# Antibody substitutions against a nonstructural protein

The target is a nonstructural protein: MTPPTATQLAEEVKRLAAEYPDKQAACQYFESDTGEPCCIVGHALAKFGYTYADAAKRQWNTGVDVGELFHKGVIALGDGESYDLLDGLREVQSAQDDGLPWGEAVKALSE

The starting antibody Fv, numbered sequentially along each chain: VH: QITLKESGPTLVKPTQTLTLTCTFSGFLSPLLPPNISWIRQPPGKALEWLASIYRNDKKYYNPSLKSRLTVTKDTSKNQVVLTMTNMDPVDTATYYCARLRTFRFTYWGQGTLVTVSS VL: DIQMTQSPSSLSTSVGDRVTITCRASQDISYSLAWYQQKPGKAPKLLIYDAFYLRSGVASRFSGSGSGTDFTFTISSLQPEDVATYFCQQNYNGLSTFGQGTKLEIK

Predicted structure:
């Protein structure tokens, strides 16, 4: 499978935050007991075909931020994309991990 | 366009307590205030990180100075306050507040020179 | 406590030359390293973060590489406006530390 680009992932994160603005999820990418996506980035990765099994096998389900996902080849930069977009996604993760609802956490992309 | 500005005394006597305030603006949401760090630099010398305070009130202190440092925030005033006790002439430095974003300092205040002298 | 050892402490070279500055961390910090430029009387300016990535608006002659403990900062072709002191910095475990700095001058 081809890794999603930072733009593709950011677009899906924005869509999820608009659809579920009050949702809160300070958690790993996928729930280990159900296999369901948990955090906002986990949900976005699931749209692009990633599963709990992928995350567990490649050891990125916990303790790995978006920057490390890029270094592991889970997320790609498309032509002309700045690393700053991946960095914005990390800030969304940080805000979500601090307990902010998705509608507020997603505002971190606009820096 | 986050902006930061340090304020406080520019001259402090030995043994006194230094209190510095960082006032910030330009954040997009009241729920996403910046994480703030204090860094100092003695004239002509290296940068030395002092303390950080995160939006969730998690605090970190330079271990060699921890007994002398306190960092607090007042989100209603968009301020972070650093207190450093028992000042000594070796603490003479420019004191900066900076926005901490994942592992690095993206925006810095202009700095304020604090001289410790009798 | 993670210590950052930066070298050289000073460097004098010519316009157009390639400049290399290194930092070594006392333990593995993965990619969690930033490079700053500081001109006299000014606050530091972030150039590179996550060891590799240029901040928006930073000239492409600046680059970074490395991971783990050994990191390199490069200016591919030195320009007069690059005269400054350069610092590396890590914040891997929430406790930030800076290298000692490298003063860069033009001959």
């Amino acid at each position: 499978m081809t890794p999603p680009t930072a733009t593709q992932l950011a677009e899906e994160v924005k869509r999820l935050a608009a659809e579920y603005p009050d949702k809160q999820a300070a958690c790993q990418y996928f729930e280990s007991d159900t296999g369901e996506p948990c955090c906002i980035v986990g949900h976005a990765l699931a749209k692009f075909g990633y599963t709990y099994a992928d995350a567990a096998k490649r050891q990125w389900n916990t303790g790995v931020d978006v920057g490390e996902l890029f270094h592991k080849g889970v997320i790609a930069l498309g032509d002309g994309e700045s690393y700053d977009l991946l960095d914005g996604l990390r800030e969304v993760q940080s805000a979500q991990d601090d307990g902010l609802p998705w509608g507020e956490a997603v505002k971190a992309l606009s820096e | 366009q986050i902006t930061l500005k340090e304020s406080g005394p520019t001259l402090v006597k030995p043994t006194q307590t230094l209190t510095l305030t960082c006032t910030f603006s330009g954040f997009l949401s009241p729920l996403l205030p910046p994480n703030i760090s204090w860094i100092r630099q003695p004239p002509g010398k290296a940068l030395e990180w002092l303390a950080s305070i995160y939006r969730n009130d998690k605090k970190y202190y330079n271990p060699s100075l921890k007994s002398r440092l306190t960092v607090t925030k007042d989100t209603s005033k968009n301020q972070v306050v650093l207190t450093m006790t028992n000042m000594d002439p070796v603490d003479t430095a420019t004191y900066y507040c900076a926005r901490l974003r994942t592992f690095r300092f993206t925006y810095w205040g202009q700095g304020t020179l604090v001289t410790v002298s009798s | 406590d993670i210590q950052m050892t930066q070298s050289p402490s000073s460097l004098s070279t010519s316009v157009g030359d390639r400049v290399t500055i290194t930092c070594r961390a006392s333990q593995d910090i993965s990619y969690s390293l930033a490079w700053y430029q500081q001109k006299p009387g000014k606050a530091p300016k972030l150039l590179i973060y996550d060891a590799f990535y240029l901040r928006s608006g930073v000239a492409s002659r600046f680059s970074g590489s490395g991971s783990g403990t050994d990191f390199t900062f490069t200016i591919s072709s030195l320009q007069p406006e690059d005269v400054a002191t350069y610092f590396c910095q890590q914040n891997y475990n929430g406790l930030s530390t800076f290298g000692q700095g490298t003063k860069l001058e033009i001959k």

All structures and binding effects here are computed predictions, not measurements.

1. Q: What does VH R104D do? A: It is expected to reduce affinity. The CDR-H3 arginine forms a salt bridge with target D87, though it sits near the like charge of target R90. No reliable binding geometry emerges with aspartate, but a negative charge beside D87 is plausibly unfavorable. The starting design remains the incumbent.

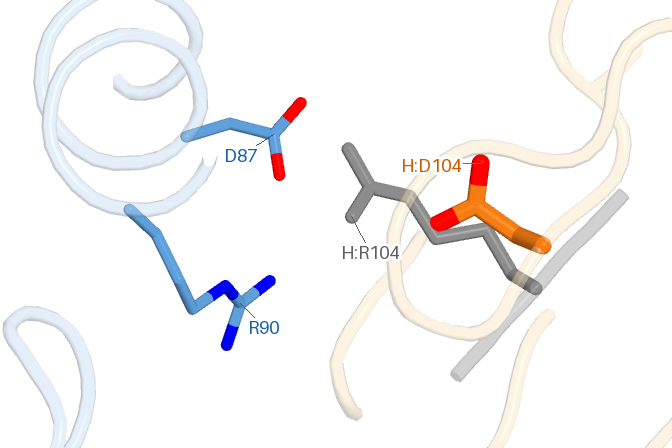
VH R104D beside target D87 and R90, with the old side chain gray, the new one orange and target residues blue. Each close-up shows one of several predicted models, with close polar atoms joined by dashes; some don't hold up in repeat predictions, and the text doesn't count them.

2. Q: How does VL D50E fare? A: Predicted affinity is about the same, so the incumbent stays. The CDR-L2 aspartate pairs with target R90, and both packs against and hydrogen-bonds to target Y83. The longer glutamate keeps the salt bridge, which may be what matters most, while losing Y83 and approaching the negative target D87.

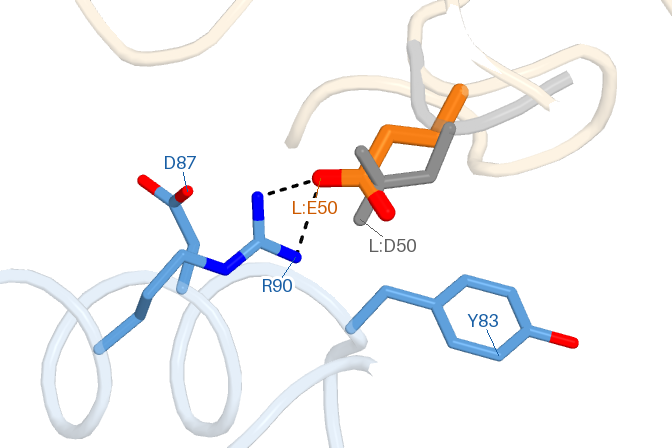
VL D50E with target Y83, D87 and R90.

3. Q: What about VH R55N? A: A large reduction in affinity is expected. The CDR-H2 arginine bridges to target E91 and D98. The binding geometry with asparagine is uncertain, but a short, neutral side chain cannot replace either salt bridge.

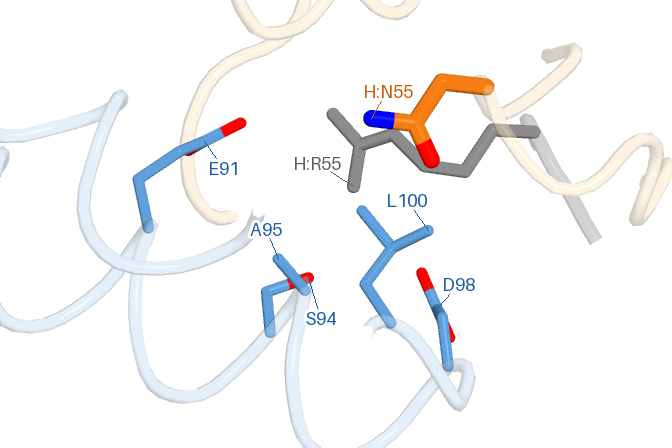
VH R55N with target E91, S94, A95, D98 and L100.

4. Q: What happens with VL Y53A? A: It is expected to enhance affinity greatly, and this design becomes the incumbent. The CDR-L2 tyrosine lies against target F70, H71 and Y83, whereas alanine touches only Y83. Neighboring VL F52 gains packing on Y83, suggesting that less bulk lets the loop fit better. The improvement comes despite losing the VH R55 salt bridge to target E91 and two VL hydrogen bonds to target D84.

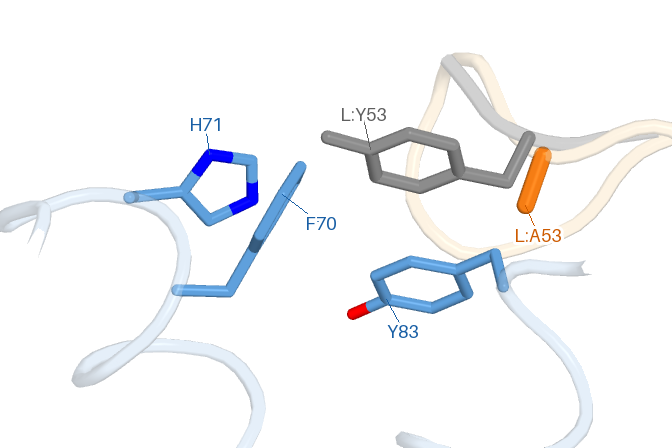
VL Y53A with target F70, H71 and Y83.

5. Q: How does VH T102S compare? A: Affinity is expected to hold steady, and threonine stays. In CDR-H3, it rests against target R90 and hydrogen-bonds to target E91. Serine, one methyl group smaller, gives up the packing but adds a bond from its backbone to E91, apparently an even trade.

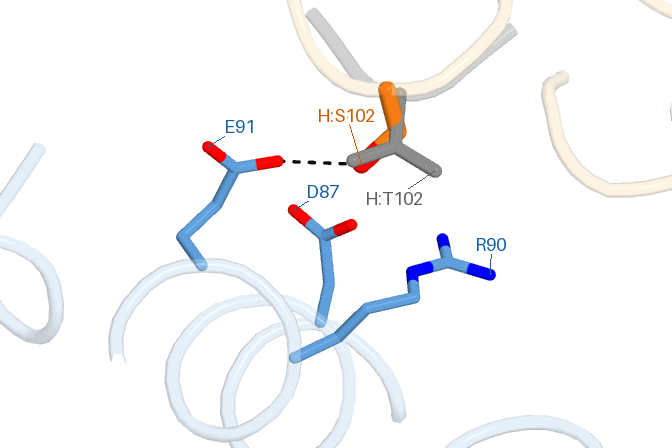
VH T102S with target D87, R90 and E91.

6. Q: What comes of VH F103T + VH R104H? A: The pair is expected to enhance affinity, and both substitutions carry forward. Phenylalanine only grazes target D65 and R90, and threonine grazes just R90. Histidine gives up the salt bridge to target D87 but removes an arginine from beside the positive R90. VL Y49 and VL S56 also gain hydrogen bonds to target D84. Less repulsion may help, though neither substitution can be credited alone.

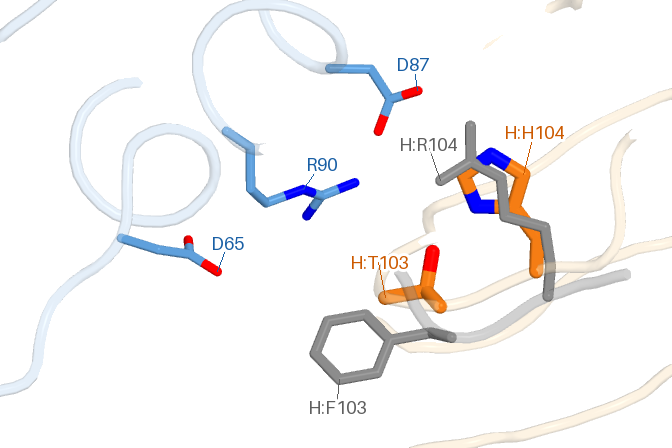
VH F103T + VH R104H with target D65, D87 and R90.

7. Q: And VH N35S? A: Enhanced affinity is expected, making this design the incumbent. Neither residue at this CDR-H1 position holds a lasting target contact, so the effect is presumably indirect. VH I2 and VH F27 replace VH L28 against target E111, and VH R55 gains packing on target A95, while VH T102 loses a backbone hydrogen bond to target E91.

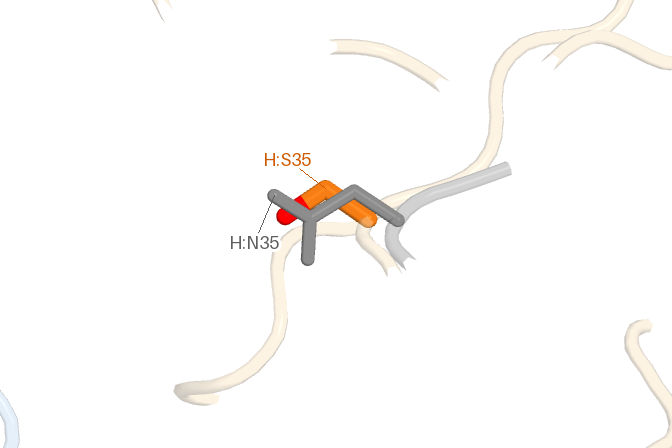
VH N35S, with no target residue close enough to be drawn.

8. Q: What is the effect of VH L32N? A: Little change in affinity is expected, and leucine stays. From CDR-H1 it contacts target L100, K107 and A108, of which asparagine keeps only L100. New hydrogen bonds from VH R55 and VH R101 to the target backbone at S94 and D87 may compensate.

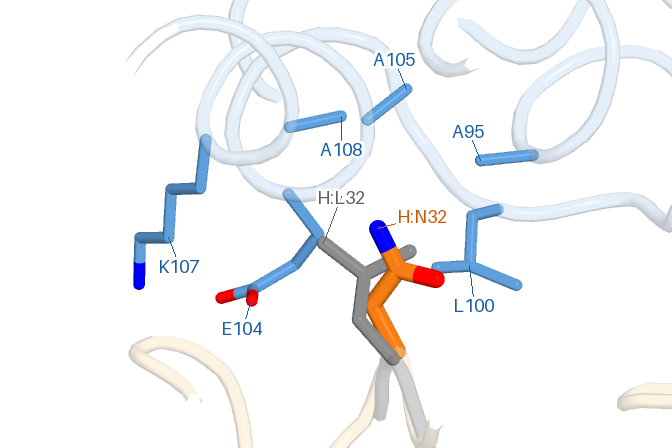
VH L32N with nearby target residues, including L100, K107 and A108.

9. Q: Where does VH R99Q lead? A: It is expected to reduce affinity. The CDR-H3 arginine forms salt bridges with target E91 and E111, while neutral glutamine only brushes E111. VH I2 and VH F27 lose their hold on E111 too. Losing the charge pairing is the likely cost.

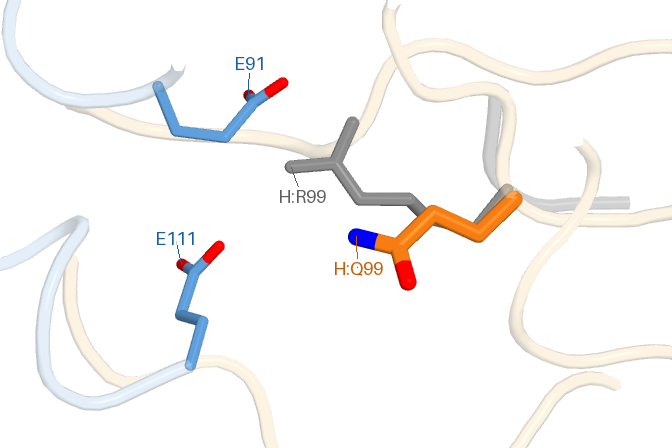
VH R99Q with target E91 and E111.

10. Q: How does VL Y49Q + VL A53G perform? A: Together they are expected to reduce affinity sharply. The framework tyrosine packs against target Y83 and D87 and hydrogen-bonds twice to target D84. Glutamine keeps the Y83 packing but bonds to D87 and the Y83 backbone instead. Glycine scarcely reaches Y83, which alanine rests on, and VL D50 and VL S56 each lose a hydrogen bond. Either substitution could be responsible.

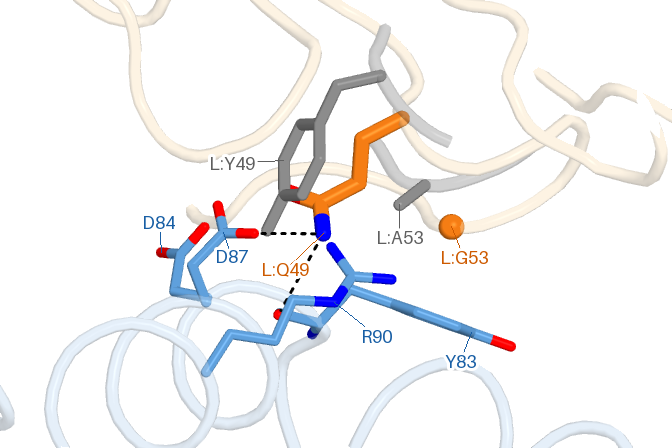
VL Y49Q + VL A53G with target Y83, D84, D87 and R90.

11. Q: What about VH S29Y + VH R99F? A: The prediction is a steep reduction in affinity. The CDR-H1 serine hydrogen-bonds to target E104, whereas tyrosine finds no stable contact. Phenylalanine forfeits the arginine's salt bridges to target E91 and E111. Both substitutions take polar partners away from target acids, and their shares of the loss are unresolved.

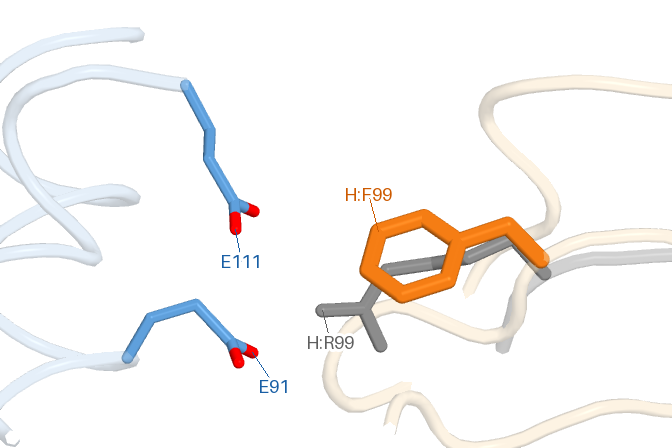
VH R99F with target E91 and E111.

12. Q: What does VH L31Y + VH T103Y do? A: This design is expected to reduce affinity greatly. In CDR-H1, VH Y31 adds target L100 to the leucine's contact with target E104. VH Y103 bonds to target D65 and packs against target R90, which threonine only skims. However, salt bridges from VH R99 to target E91 and VH R101 to target E111 disappear, so the added bulk may displace more valuable contacts.

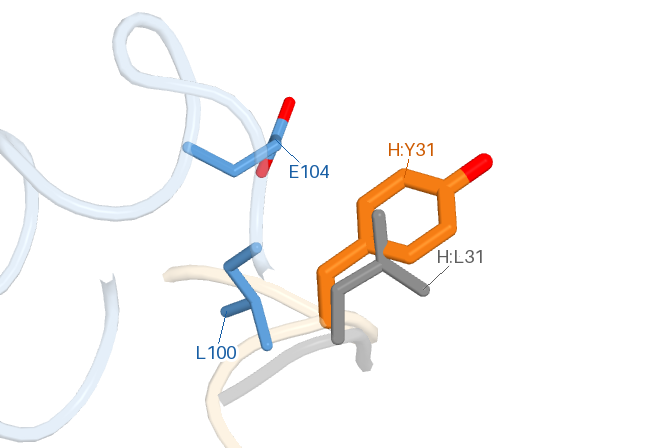
VH L31Y with target L100 and E104.

13. Q: How does VH R101N fare? A: Affinity is expected to fall markedly. The CDR-H3 arginine pairs with target D87 and E111 while lying against target E91. Asparagine retains the packing and hydrogen-bonds to D87, but both salt bridges go, as does the one from VH R99 to E91. Charge and reach both appear important.

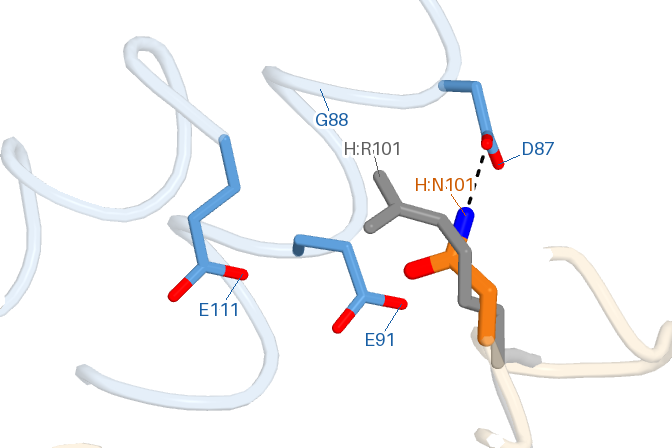
VH R101N with target D87, G88, E91 and E111.

14. Q: What happens with VH R101Y + VH T103Y? A: Strongly reduced affinity is expected. VH Y101 packs against target D87 and E91 but lacks the arginine's salt bridges, while VH Y103 again engages target D65 and R90. The result fits a need for charge at VH 101, although VH T103Y may also contribute.

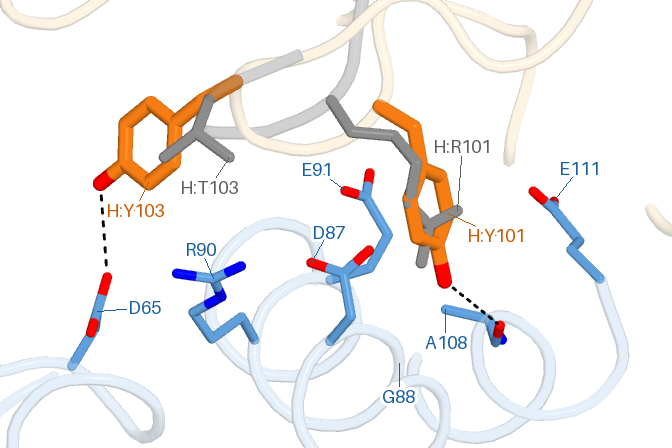
VH R101Y + VH T103Y with target residues including D65, D87, R90, E91 and E111.

15. Q: And VL Y31L? A: It is expected to reduce affinity by a wide margin. Both side chains pack against target H71 from CDR-L1, so the local contacts do not explain the result. Farther away, VH I2 and VH F27 lose target E111, and VH R99 loses its salt bridge to target E91.

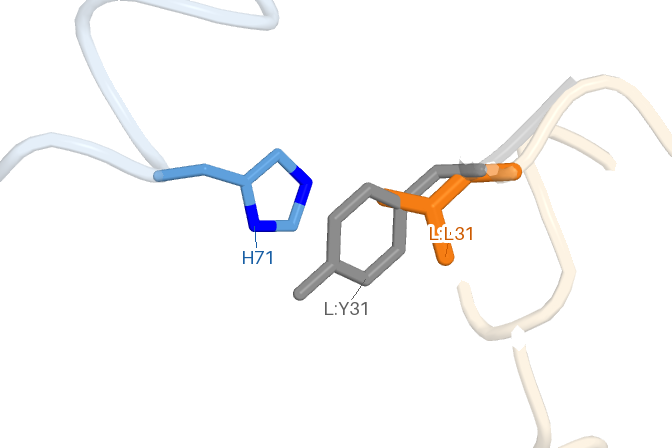
VL Y31L with target H71.

16. Q: How does VH T103N + VL F52Y compare? A: A reduction in affinity is expected. Asparagine, like threonine, hardly touches target R90. The CDR-L2 tyrosine keeps the phenylalanine's packing on target F70, H71 and Y83 and adds a hydrogen bond to H71. The same VH contacts vanish as in design 15, perhaps outweighing that bond, but neither substitution can be singled out.

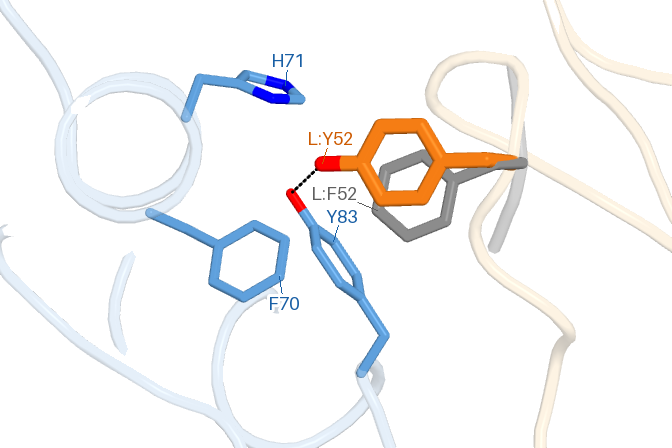
VL F52Y with target F70, H71 and Y83.

17. Q: What comes of VH R55S? A: It is expected to reduce affinity. The arginine bridges to target E91 and D98 and rests on target A95, while serine barely reaches D98. VH L32 also trades target K107 for A95. As with asparagine in design 3, a short, neutral residue seems a poor match for these acids.

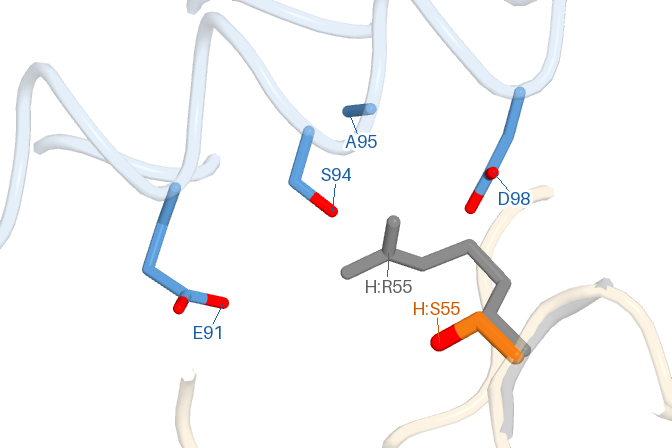
VH R55S with target E91, S94, A95 and D98.

Design 7 is the best overall. It carries VH N35S + VH F103T + VH R104H + VL Y53A, which together are expected to enhance affinity greatly over the start.

Its sequence is: VH: QITLKESGPTLVKPTQTLTLTCTFSGFLSPLLPPSISWIRQPPGKALEWLASIYRNDKKYYNPSLKSRLTVTKDTSKNQVVLTMTNMDPVDTATYYCARLRTTHFTYWGQGTLVTVSS VL: DIQMTQSPSSLSTSVGDRVTITCRASQDISYSLAWYQQKPGKAPKLLIYDAFALRSGVASRFSGSGSGTDFTFTISSLQPEDVATYFCQQNYNGLSTFGQGTKLEIK

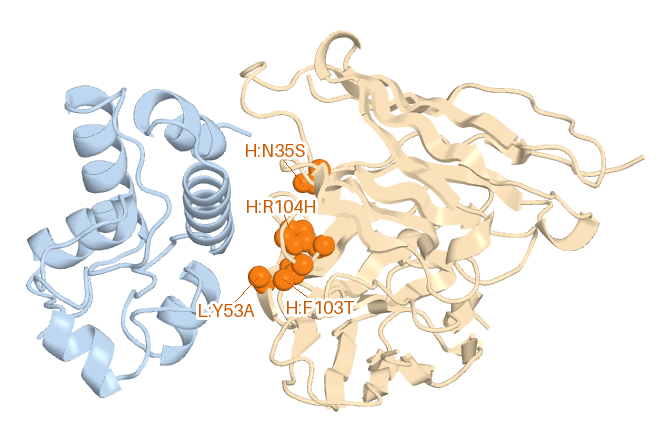
The final complex, with the target pale blue, the binder pale orange and side chains that differ from the start as orange spheres.

Against this target, the predictions favor long, positive side chains facing the acidic D87, E91, D98 and E111. Arginines at VH 55, 99 and 101 carry that part of the interface, and every design replacing one lowers predicted affinity. VH 104 differs: beside target R90, histidine is favored when paired with VH T103, while aspartate is disfavored.

Around target F70, H71, Y83 and D84, the predictions favor the aromatic VL Y31, Y49 and F52, with a small alanine at VL 53. Either acid serves at VL 50, opposite target R90. Serine is preferred at VH 35 despite making no steady target contact, and VH 32 and 102 tolerate asparagine and serine, respectively.

The predictions argue against tyrosine at VL 53 and leucine at VL 31. On the evidence of paired substitutions only, they also disfavor new tyrosines in CDR-H1 and CDR-H3 and the trimming of VL Y49 together with VL A53.